Interviewer: The target is a carboxymuconolactone decarboxylase-like domain-containing protein: MQARLNYYAIAPDAAKIMMEFEKYIKSTNLDATLLELVKTRASQINGCAFCLDMHTKDARANGETEQRLYALNAWRETDFYTEQERAALALAEAITQISVNPVSDELYHAVRKHFNEKDFVDLVYAINAINSWNRLAITMRAIPGKYQPAKK

The starting minibinder is: GEEEEEELNREAAAFLREQIALLKKGLQADGTPFTEEEVNELGYDAVFFMRNNIDDDENFDLMVEFLYAQRDLLKKLQ

Folding the sequences together gives this model.
């Protein structure tokens, strides 16, 4: 399988804007471990191998366990995640599949028990961001495997 | 800690400046010209630099400059 276009270099102004958005998301109060779970889960649903390779490596470098990553697509069947993480995962699934899964009032209120107004809005933006990256990487057939996280 | 992060940031900045200069000449470190495919592979390096350097304003700006240098070279090779 060959990659298609170098979307970063072809449209660097757009890439810069998306990278600034990642900088914003990192500046929020959202927990980094939770964010990597959300990014990994969205990437599983969308089938983005490039993003799965990157975010599982980042999660592991930040102390995430293999078992929490291996079981992530079946998270509802486990007690491996906090109630806040479970709420974020439920929202991530609904938003990622928004054309077929509504963000119901029941889901909204359940998630708001764990996220205040600011954190909830930031979480929705983080979910949007990973979905946008997934769409680029999948469309351009980005090749997984080369990414290595910096030491932390 | 902070001293190790600052050293990593300086090393990344030096690498980015070197790569930008090479791209502007159209030559790799060994003196051979870039092919279009070799420039295209650099797009992944920009993503990797972003993930690893997003907290440093200077390196963020250098990473953006790296992307523009890739674009300019791609246009020449196409």
């Amino acid at each position: 399988m060959q990659a298609r276009l170098n979307y970063y270099a072809i449209a660097p102004d757009a890439a810069k804007i998306m990278m600034e958005f990642e900088k914003y998301i990192k500046s929020t109060n959202l927990d980094a471990t939770l964010l990597e779970l959300v990014k990994t889960r969205a990437s599983q649903i969308n089938g983005c191998a490039f993003c799965l390779d990157m975010h599982t490596k980042d999660a592991r470098a930040n102390g995430e366990t293999e078992q929490r990553l291996y079981a992530l697509n079946a998270w509802r069947e486990t007690d491996f995640y906090t109630e806040q993480e479970r709420a974020a995962l439920a929202l991530a699934e609904a938003i990622t599949q928004i054309s077929v899964n509504p963000v119901s009032d029941e889901l909204y209120h359940a998630v708001r028990k764990h996220f205040n107004e600011k954190d909830f809005v930031d979480l929705v933006y983080a979910i949007n961001a990973i979905n946008s990256w997934n769409r680029l990487a999948i469309t351009m057939r980005a090749i997984p495997g080369k990414y290595q996280p910096a030491k932390k | 800690g902070e001293e190790e992060e600052e050293e990593l940031n300086r090393e990344a900045a030096a690498f980015l400046r070197e790569q930008i200069a090479l791209l502007k000449k159209g030559l790799q470190a060994d003196g051979t010209p870039f092919t279009e495919e070799e420039v295209n592979e650099l797009g992944y390096d920009a993503v990797f630099f972003m993930r690893n350097n997003i907290d440093d304003d200077e390196n963020f700006d250098l990473m953006v400059e790296f992307l523009y240098a890739q674009r300019d070279l791609l246009k020449k090779l196409q």

Designer: All structures and binding changes here are computed predictions, not laboratory measurements.

Interviewer: Will the target be bound less tightly after Val39Ile/Val47Ile/Tyr68Leu/Leu74Phe in the binder?

Designer: Yes, far less tightly, the prediction says. Binder Val47 rests against target Tyr8, Phe50 and Met54, but isoleucine keeps only Tyr8. Leu68 also lacks tyrosine's hydrogen bond to target Asp13. Either loss could matter, and the starting design remains the template.

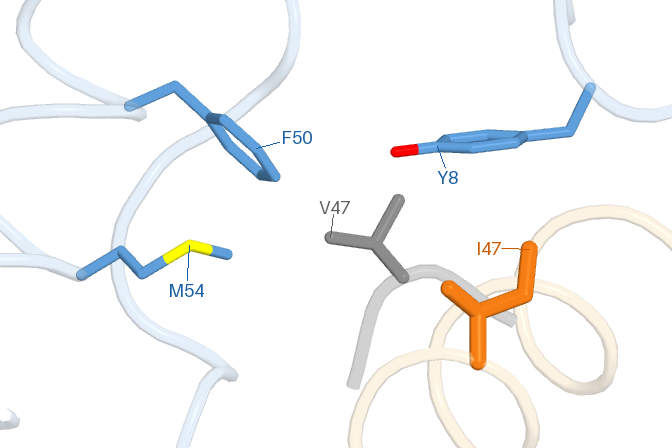
Val47Ile, with the old side chain gray, the new one orange, and target Tyr8, Phe50 and Met54 blue. Each close-up shows one of several predicted models, with close polar atoms joined by dashes; only those that persist from model to model count as bonds in the text.

Interviewer: What's the binding verdict on Tyr44Phe/Phe60Tyr/Gln70Ser?

Designer: Unfavorable: weaker predicted binding. Phe44 loses tyrosine's hydrogen bond to the target's Ile143 backbone, and the shorter Ser70 loses one to target Asn6. Tyr60 gains a bond to the target's Lys16 backbone but gives up packing against Met19 and Glu20.

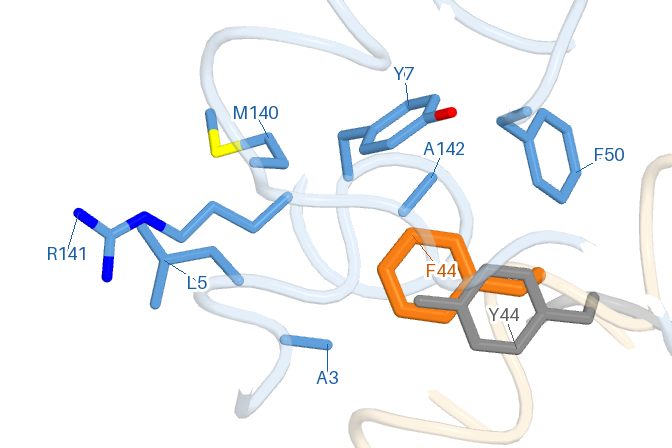
Tyr44Phe with target Ala3, Tyr7, Phe50 and Ala142.

Interviewer: Does Tyr44Phe/Ala46Lys/Met50Arg/Tyr68Gly sacrifice binding strength?

Designer: Yes, predicted strength falls sharply. The charged Arg50 leaves the target's hydrophobic Met19, and positions 44 and 68 lose their hydrogen bonds. The binder also shifts and Val47 loses its packing, so blame is hard to assign.

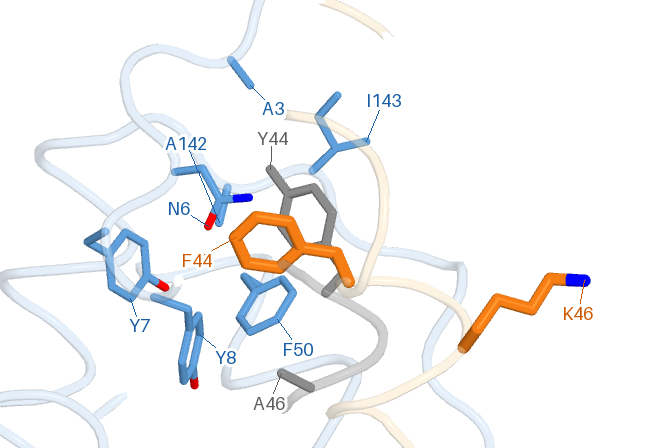
Tyr44Phe/Ala46Lys with target Asn6, Tyr7, Tyr8 and Phe50.

Interviewer: Will Glu38Asp/Phe49Leu/Phe66Tyr loosen binding?

Designer: No, it is modelled as about equally tight. None of these positions makes lasting contact with the target before or after, which probably explains the tolerance. The template stays.

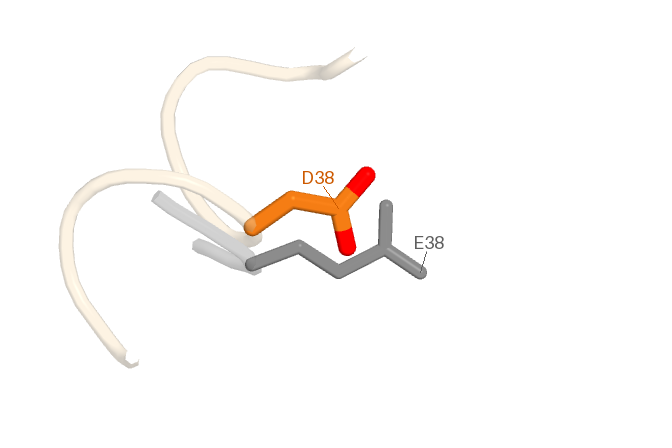
Glu38Asp, with no target residue near enough to draw.

Interviewer: What's the verdict on Asn40Trp/Gly43Lys/Arg51Ala/Leu74Phe?

Designer: Unfavorable: binding is expected to weaken. Binder Arg51 forms salt bridges with target Glu36 and Asp58 and lies against Met54 and Tyr147; alanine retains only Tyr147. The three larger side chains add packing around the target's Asn6 and Tyr8, apparently without compensating.

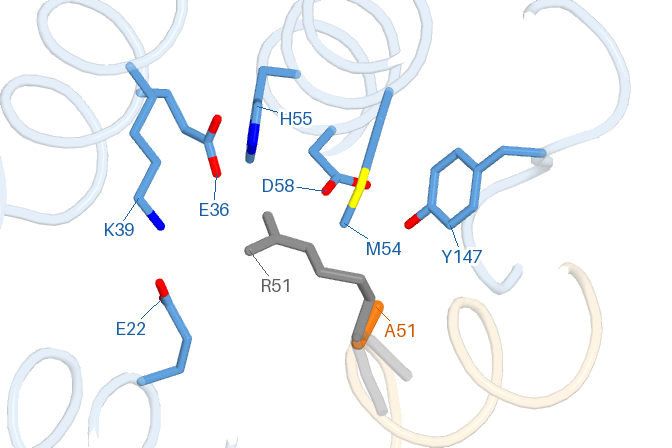
Arg51Ala with target Glu36, Met54, Asp58 and Tyr147.

Interviewer: Does Gly43Phe/Ala46Ser/Asn52Gln sacrifice strength?

Designer: No, predicted strength improves, and this becomes the template. Where glycine only grazes the surface, Phe43 nestles among target Asn6, Tyr7, Tyr8, Phe50 and Ala142. Filling that aromatic patch plausibly helps, though Ser46 also gains contact with target Tyr8. Gln52 stays against target Ala150 but loses the backbone hydrogen bond.

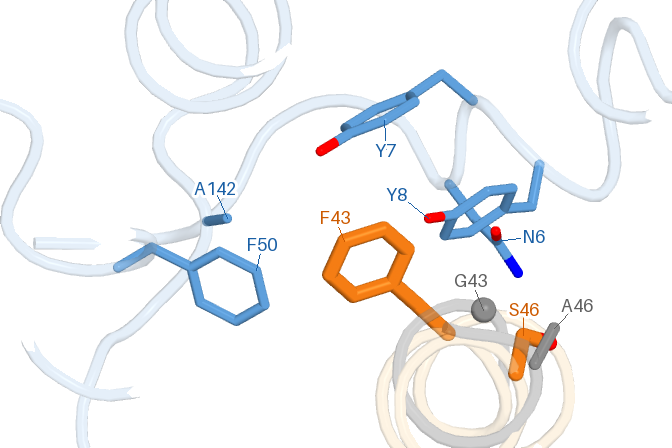
Gly43Phe/Ala46Ser with target Asn6, Tyr7, Tyr8, Phe50 and Ala142.

Interviewer: Will the target be held less tightly after Tyr44Ile/Met50Ile/Asp57Tyr/Phe60Tyr?

Designer: Yes, much less tightly in the prediction. Ile44 keeps its packing partners, but its side chain cannot hydrogen-bond to the target's Ile143 backbone. Tyr57 replaces a salt bridge to target Lys23 with simple packing. A new bond from Tyr60 to target Glu20 does not rescue the combination.

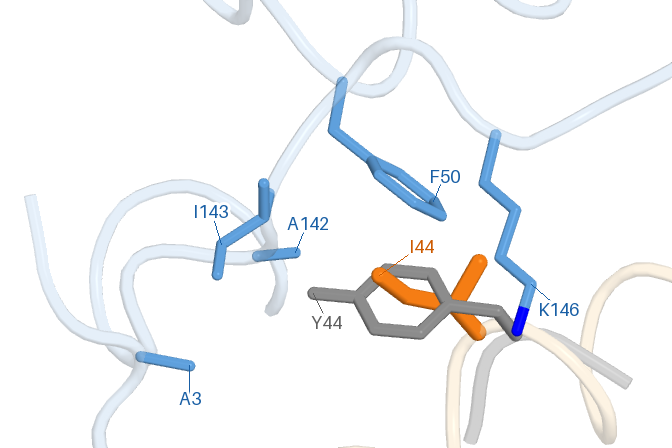
Tyr44Ile with target Phe50, Ile143 and Lys146.

Interviewer: How does binding fare with Val39Lys/Arg51Lys/Gln52Ile?

Designer: Unfavorably: it is computed to be far weaker. Lys51 keeps arginine's charge but neither its salt bridges nor its packing, and Ile52 only brushes target Ala150. Binder Tyr44 also loses its hydrogen bond. Positive charge alone seems insufficient at 51.

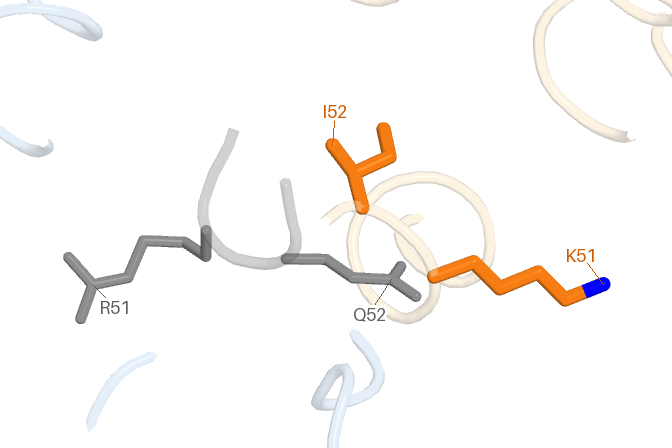
Arg51Lys/Gln52Ile, with the old binder overlaid on the new pose and no target residue close enough to draw.

Interviewer: Does Glu5Arg/Met50Gln/Arg51Glu/Met63Ile cost binding strength?

Designer: No, modelled strength improves, and all four substitutions enter the template. Gln50 keeps methionine's contacts with target Met19 and Trp133 while adding a hydrogen bond to Tyr8. Binder Gln52 gains one to target Tyr147. Ile63 still meets target Met19, and Arg5 has no stable contact.

Glu51 loses arginine's salt bridges and sits near the like-charged target Asp58, yet still lies against Met54 and Tyr147. That packing may matter more than charge, or the other gains may cover a loss.

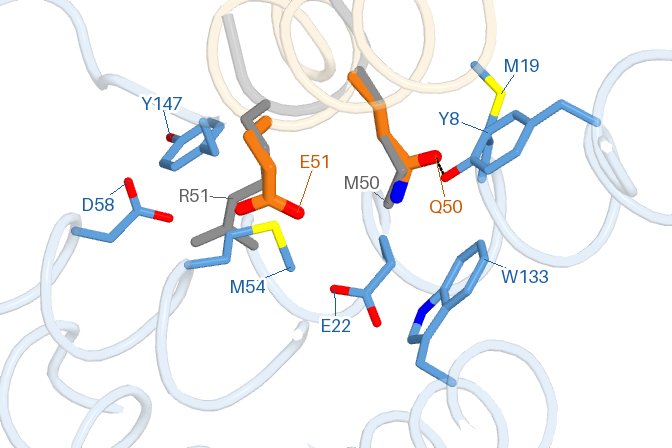
Met50Gln/Arg51Glu with target Tyr8, Met19, Met54, Asp58, Trp133 and Tyr147.

Interviewer: Will binding be looser after Arg5Glu/Phe43Pro/Glu51Arg/Ile63Met?

Designer: Yes, far looser, by prediction. Pro43 gives up nearly all the phenylalanine's contacts, and proline tends to disturb helices. It is a likely culprit, but three reversions accompany it, and the restored Arg51 does not recover its salt bridges.

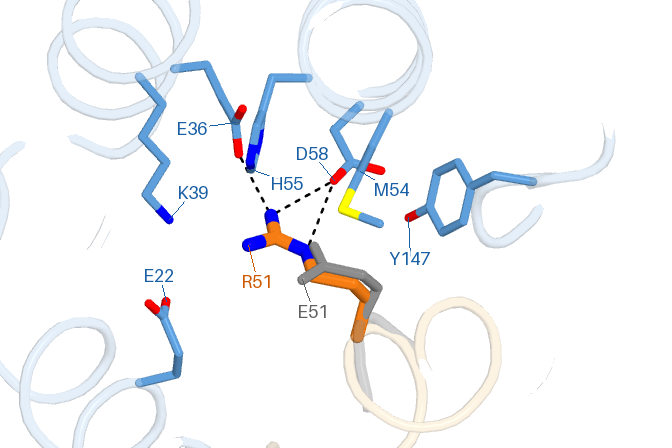
Glu51Arg with target Glu36, Met54, Asp58 and Tyr147.

Interviewer: What's the verdict on Phe48Tyr/Ile54Val/Lys75Arg?

Designer: Indifferent: no real predicted change, so the template stands. The ring at 48 trades target Tyr147 for Gln148 and Pro149. The smaller Val54 still reaches target Met19 and Lys26, and position 75 remains outside the interface.

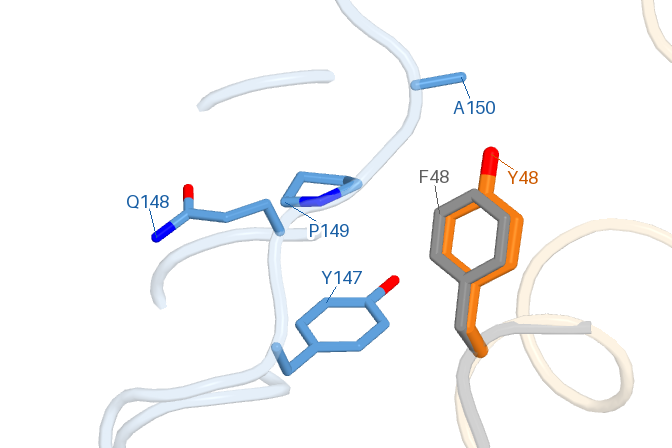
Phe48Tyr with target Tyr147, Gln148, Pro149 and Ala150.

Interviewer: Does Glu41His/Phe43Leu/Glu51Phe sacrifice strength?

Designer: Yes, computed strength drops. His41 loses the salt bridge to target Lys146. Leu43 keeps target Asn6, Tyr7 and Tyr8 but misses Phe50 and Ala142, suggesting it underfills the patch. Phe51 holds target Met54 but not Tyr147.

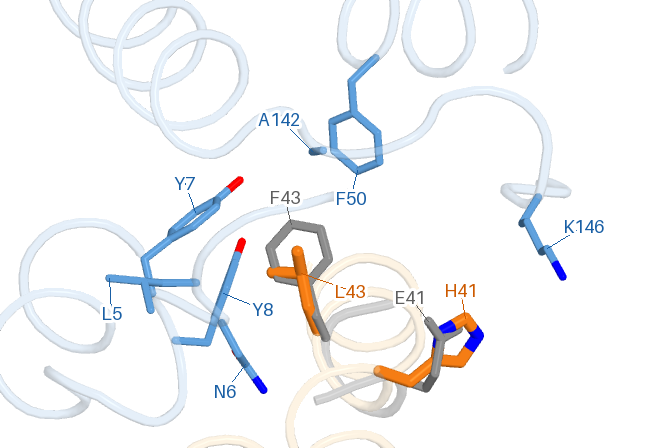
Glu41His/Phe43Leu with target Tyr7, Tyr8, Phe50, Ala142 and Lys146.

Interviewer: Will the target be bound less tightly after Arg5Glu/Leu67Val/Gln70Ser/Leu74Ile?

Designer: Yes, weaker binding is expected. Ser70 again lacks glutamine's hydrogen bond to target Asn6. Val67 keeps target Tyr8 and adds Pro12, but the binder settles differently, and its Phe43 comes away from target Tyr7 and Phe50.

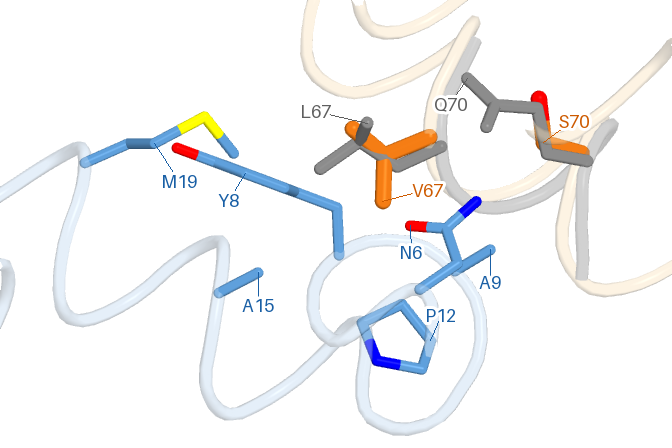
Leu67Val/Gln70Ser with target Asn6, Tyr8, Ala9 and Pro12.

Interviewer: What's the binding verdict on Glu41Leu/Leu42Thr/Phe60Leu?

Designer: Unfavorable: much weaker predicted binding. Uncharged Leu41 cannot pair with target Lys146. Binder Phe60 spans target Met19, Glu20 and Lys23, whereas leucine reaches only Met19. Position 42 has little contact to lose, though this trial cannot clear it.

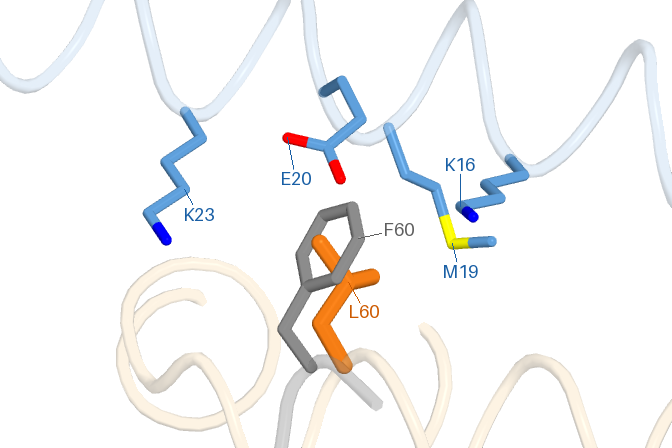
Phe60Leu with target Lys16, Met19, Glu20 and Lys23.

Interviewer: Does Glu51Ser/Gln52Leu/Gln70Leu give up strength?

Designer: Yes, a great deal, as modelled. Ser51 and Leu52 both disengage, losing packing and glutamine's hydrogen bonds to target Tyr147 and the Ala150 backbone. Leu70 still touches target Ala9 but has no amide to bond with Asn6.

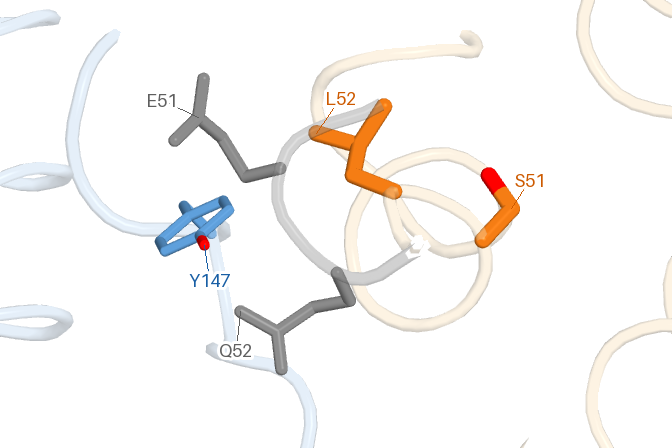
Glu51Ser/Gln52Leu with target Tyr147, the old binder overlaid on the new pose.

Interviewer: Will Phe48Val/Glu51Tyr/Gln52Met loosen binding?

Designer: Yes, the prediction is weaker. Met52 keeps contact with target Ala150 but loses both hydrogen bonds. Tyr51 gains a bond to target Glu36 while leaving Tyr147, which binder Val48 still touches.

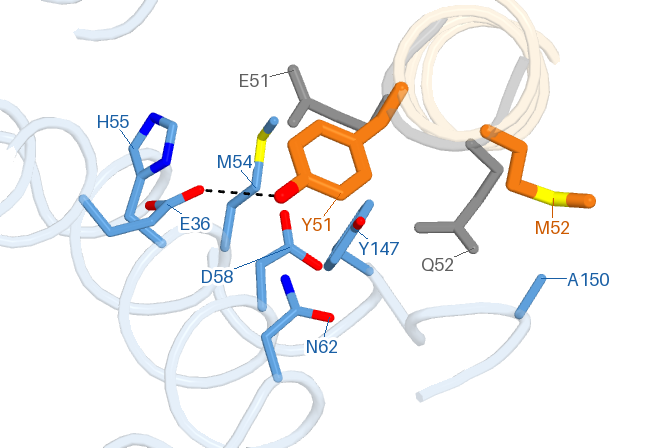
Glu51Tyr/Gln52Met with target Glu36, Met54, Asp58, Tyr147 and Ala150.

Interviewer: Which design comes out best overall?

Designer: The one combining Gly43Phe/Ala46Ser/Asn52Gln with Glu5Arg/Met50Gln/Arg51Glu/Met63Ile, predicted to bind far better than the start: GEEEREELNREAAAFLREQIALLKKGLQADGTPFTEEEVNELFYDSVFFQEQNIDDDENFDLIVEFLYAQRDLLKKLQ

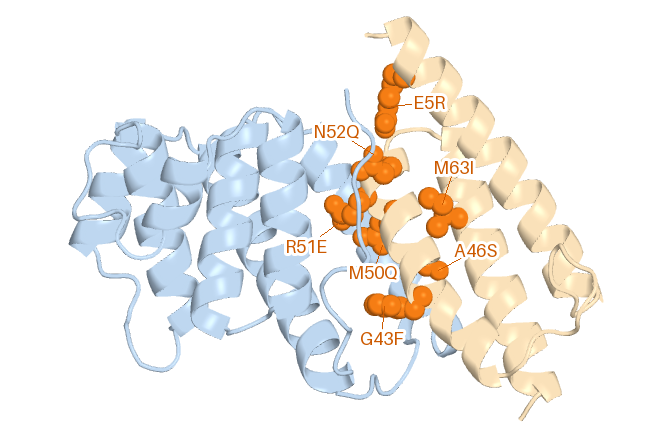
The final complex, with the target pale blue, the binder pale orange and side chains that differ from the start as orange spheres.

Interviewer: What does this target want from a binder?

Designer: Substitutions come in groups here, so each preference is an inference. On the binder's second helix, the predictions favor phenylalanine at 43 to fill the target's aromatic patch, tyrosine at 44 to bond with its Ile143 backbone, and glutamate at 41 opposite its Lys146. They favor glutamines at 50 and 52, which both pack and hydrogen-bond, and a side chain at 51 that reaches both target Met54 and Tyr147.

On the third helix, they favor Asp57 opposite target Lys23, Phe60 across target Met19, and Tyr68 and Gln70 bonding to target Asp13 and Asn6. They argue against proline at 43, very short side chains at 51 or 70, and trading these hydrogen bonds and salt bridges for hydrophobic contact alone.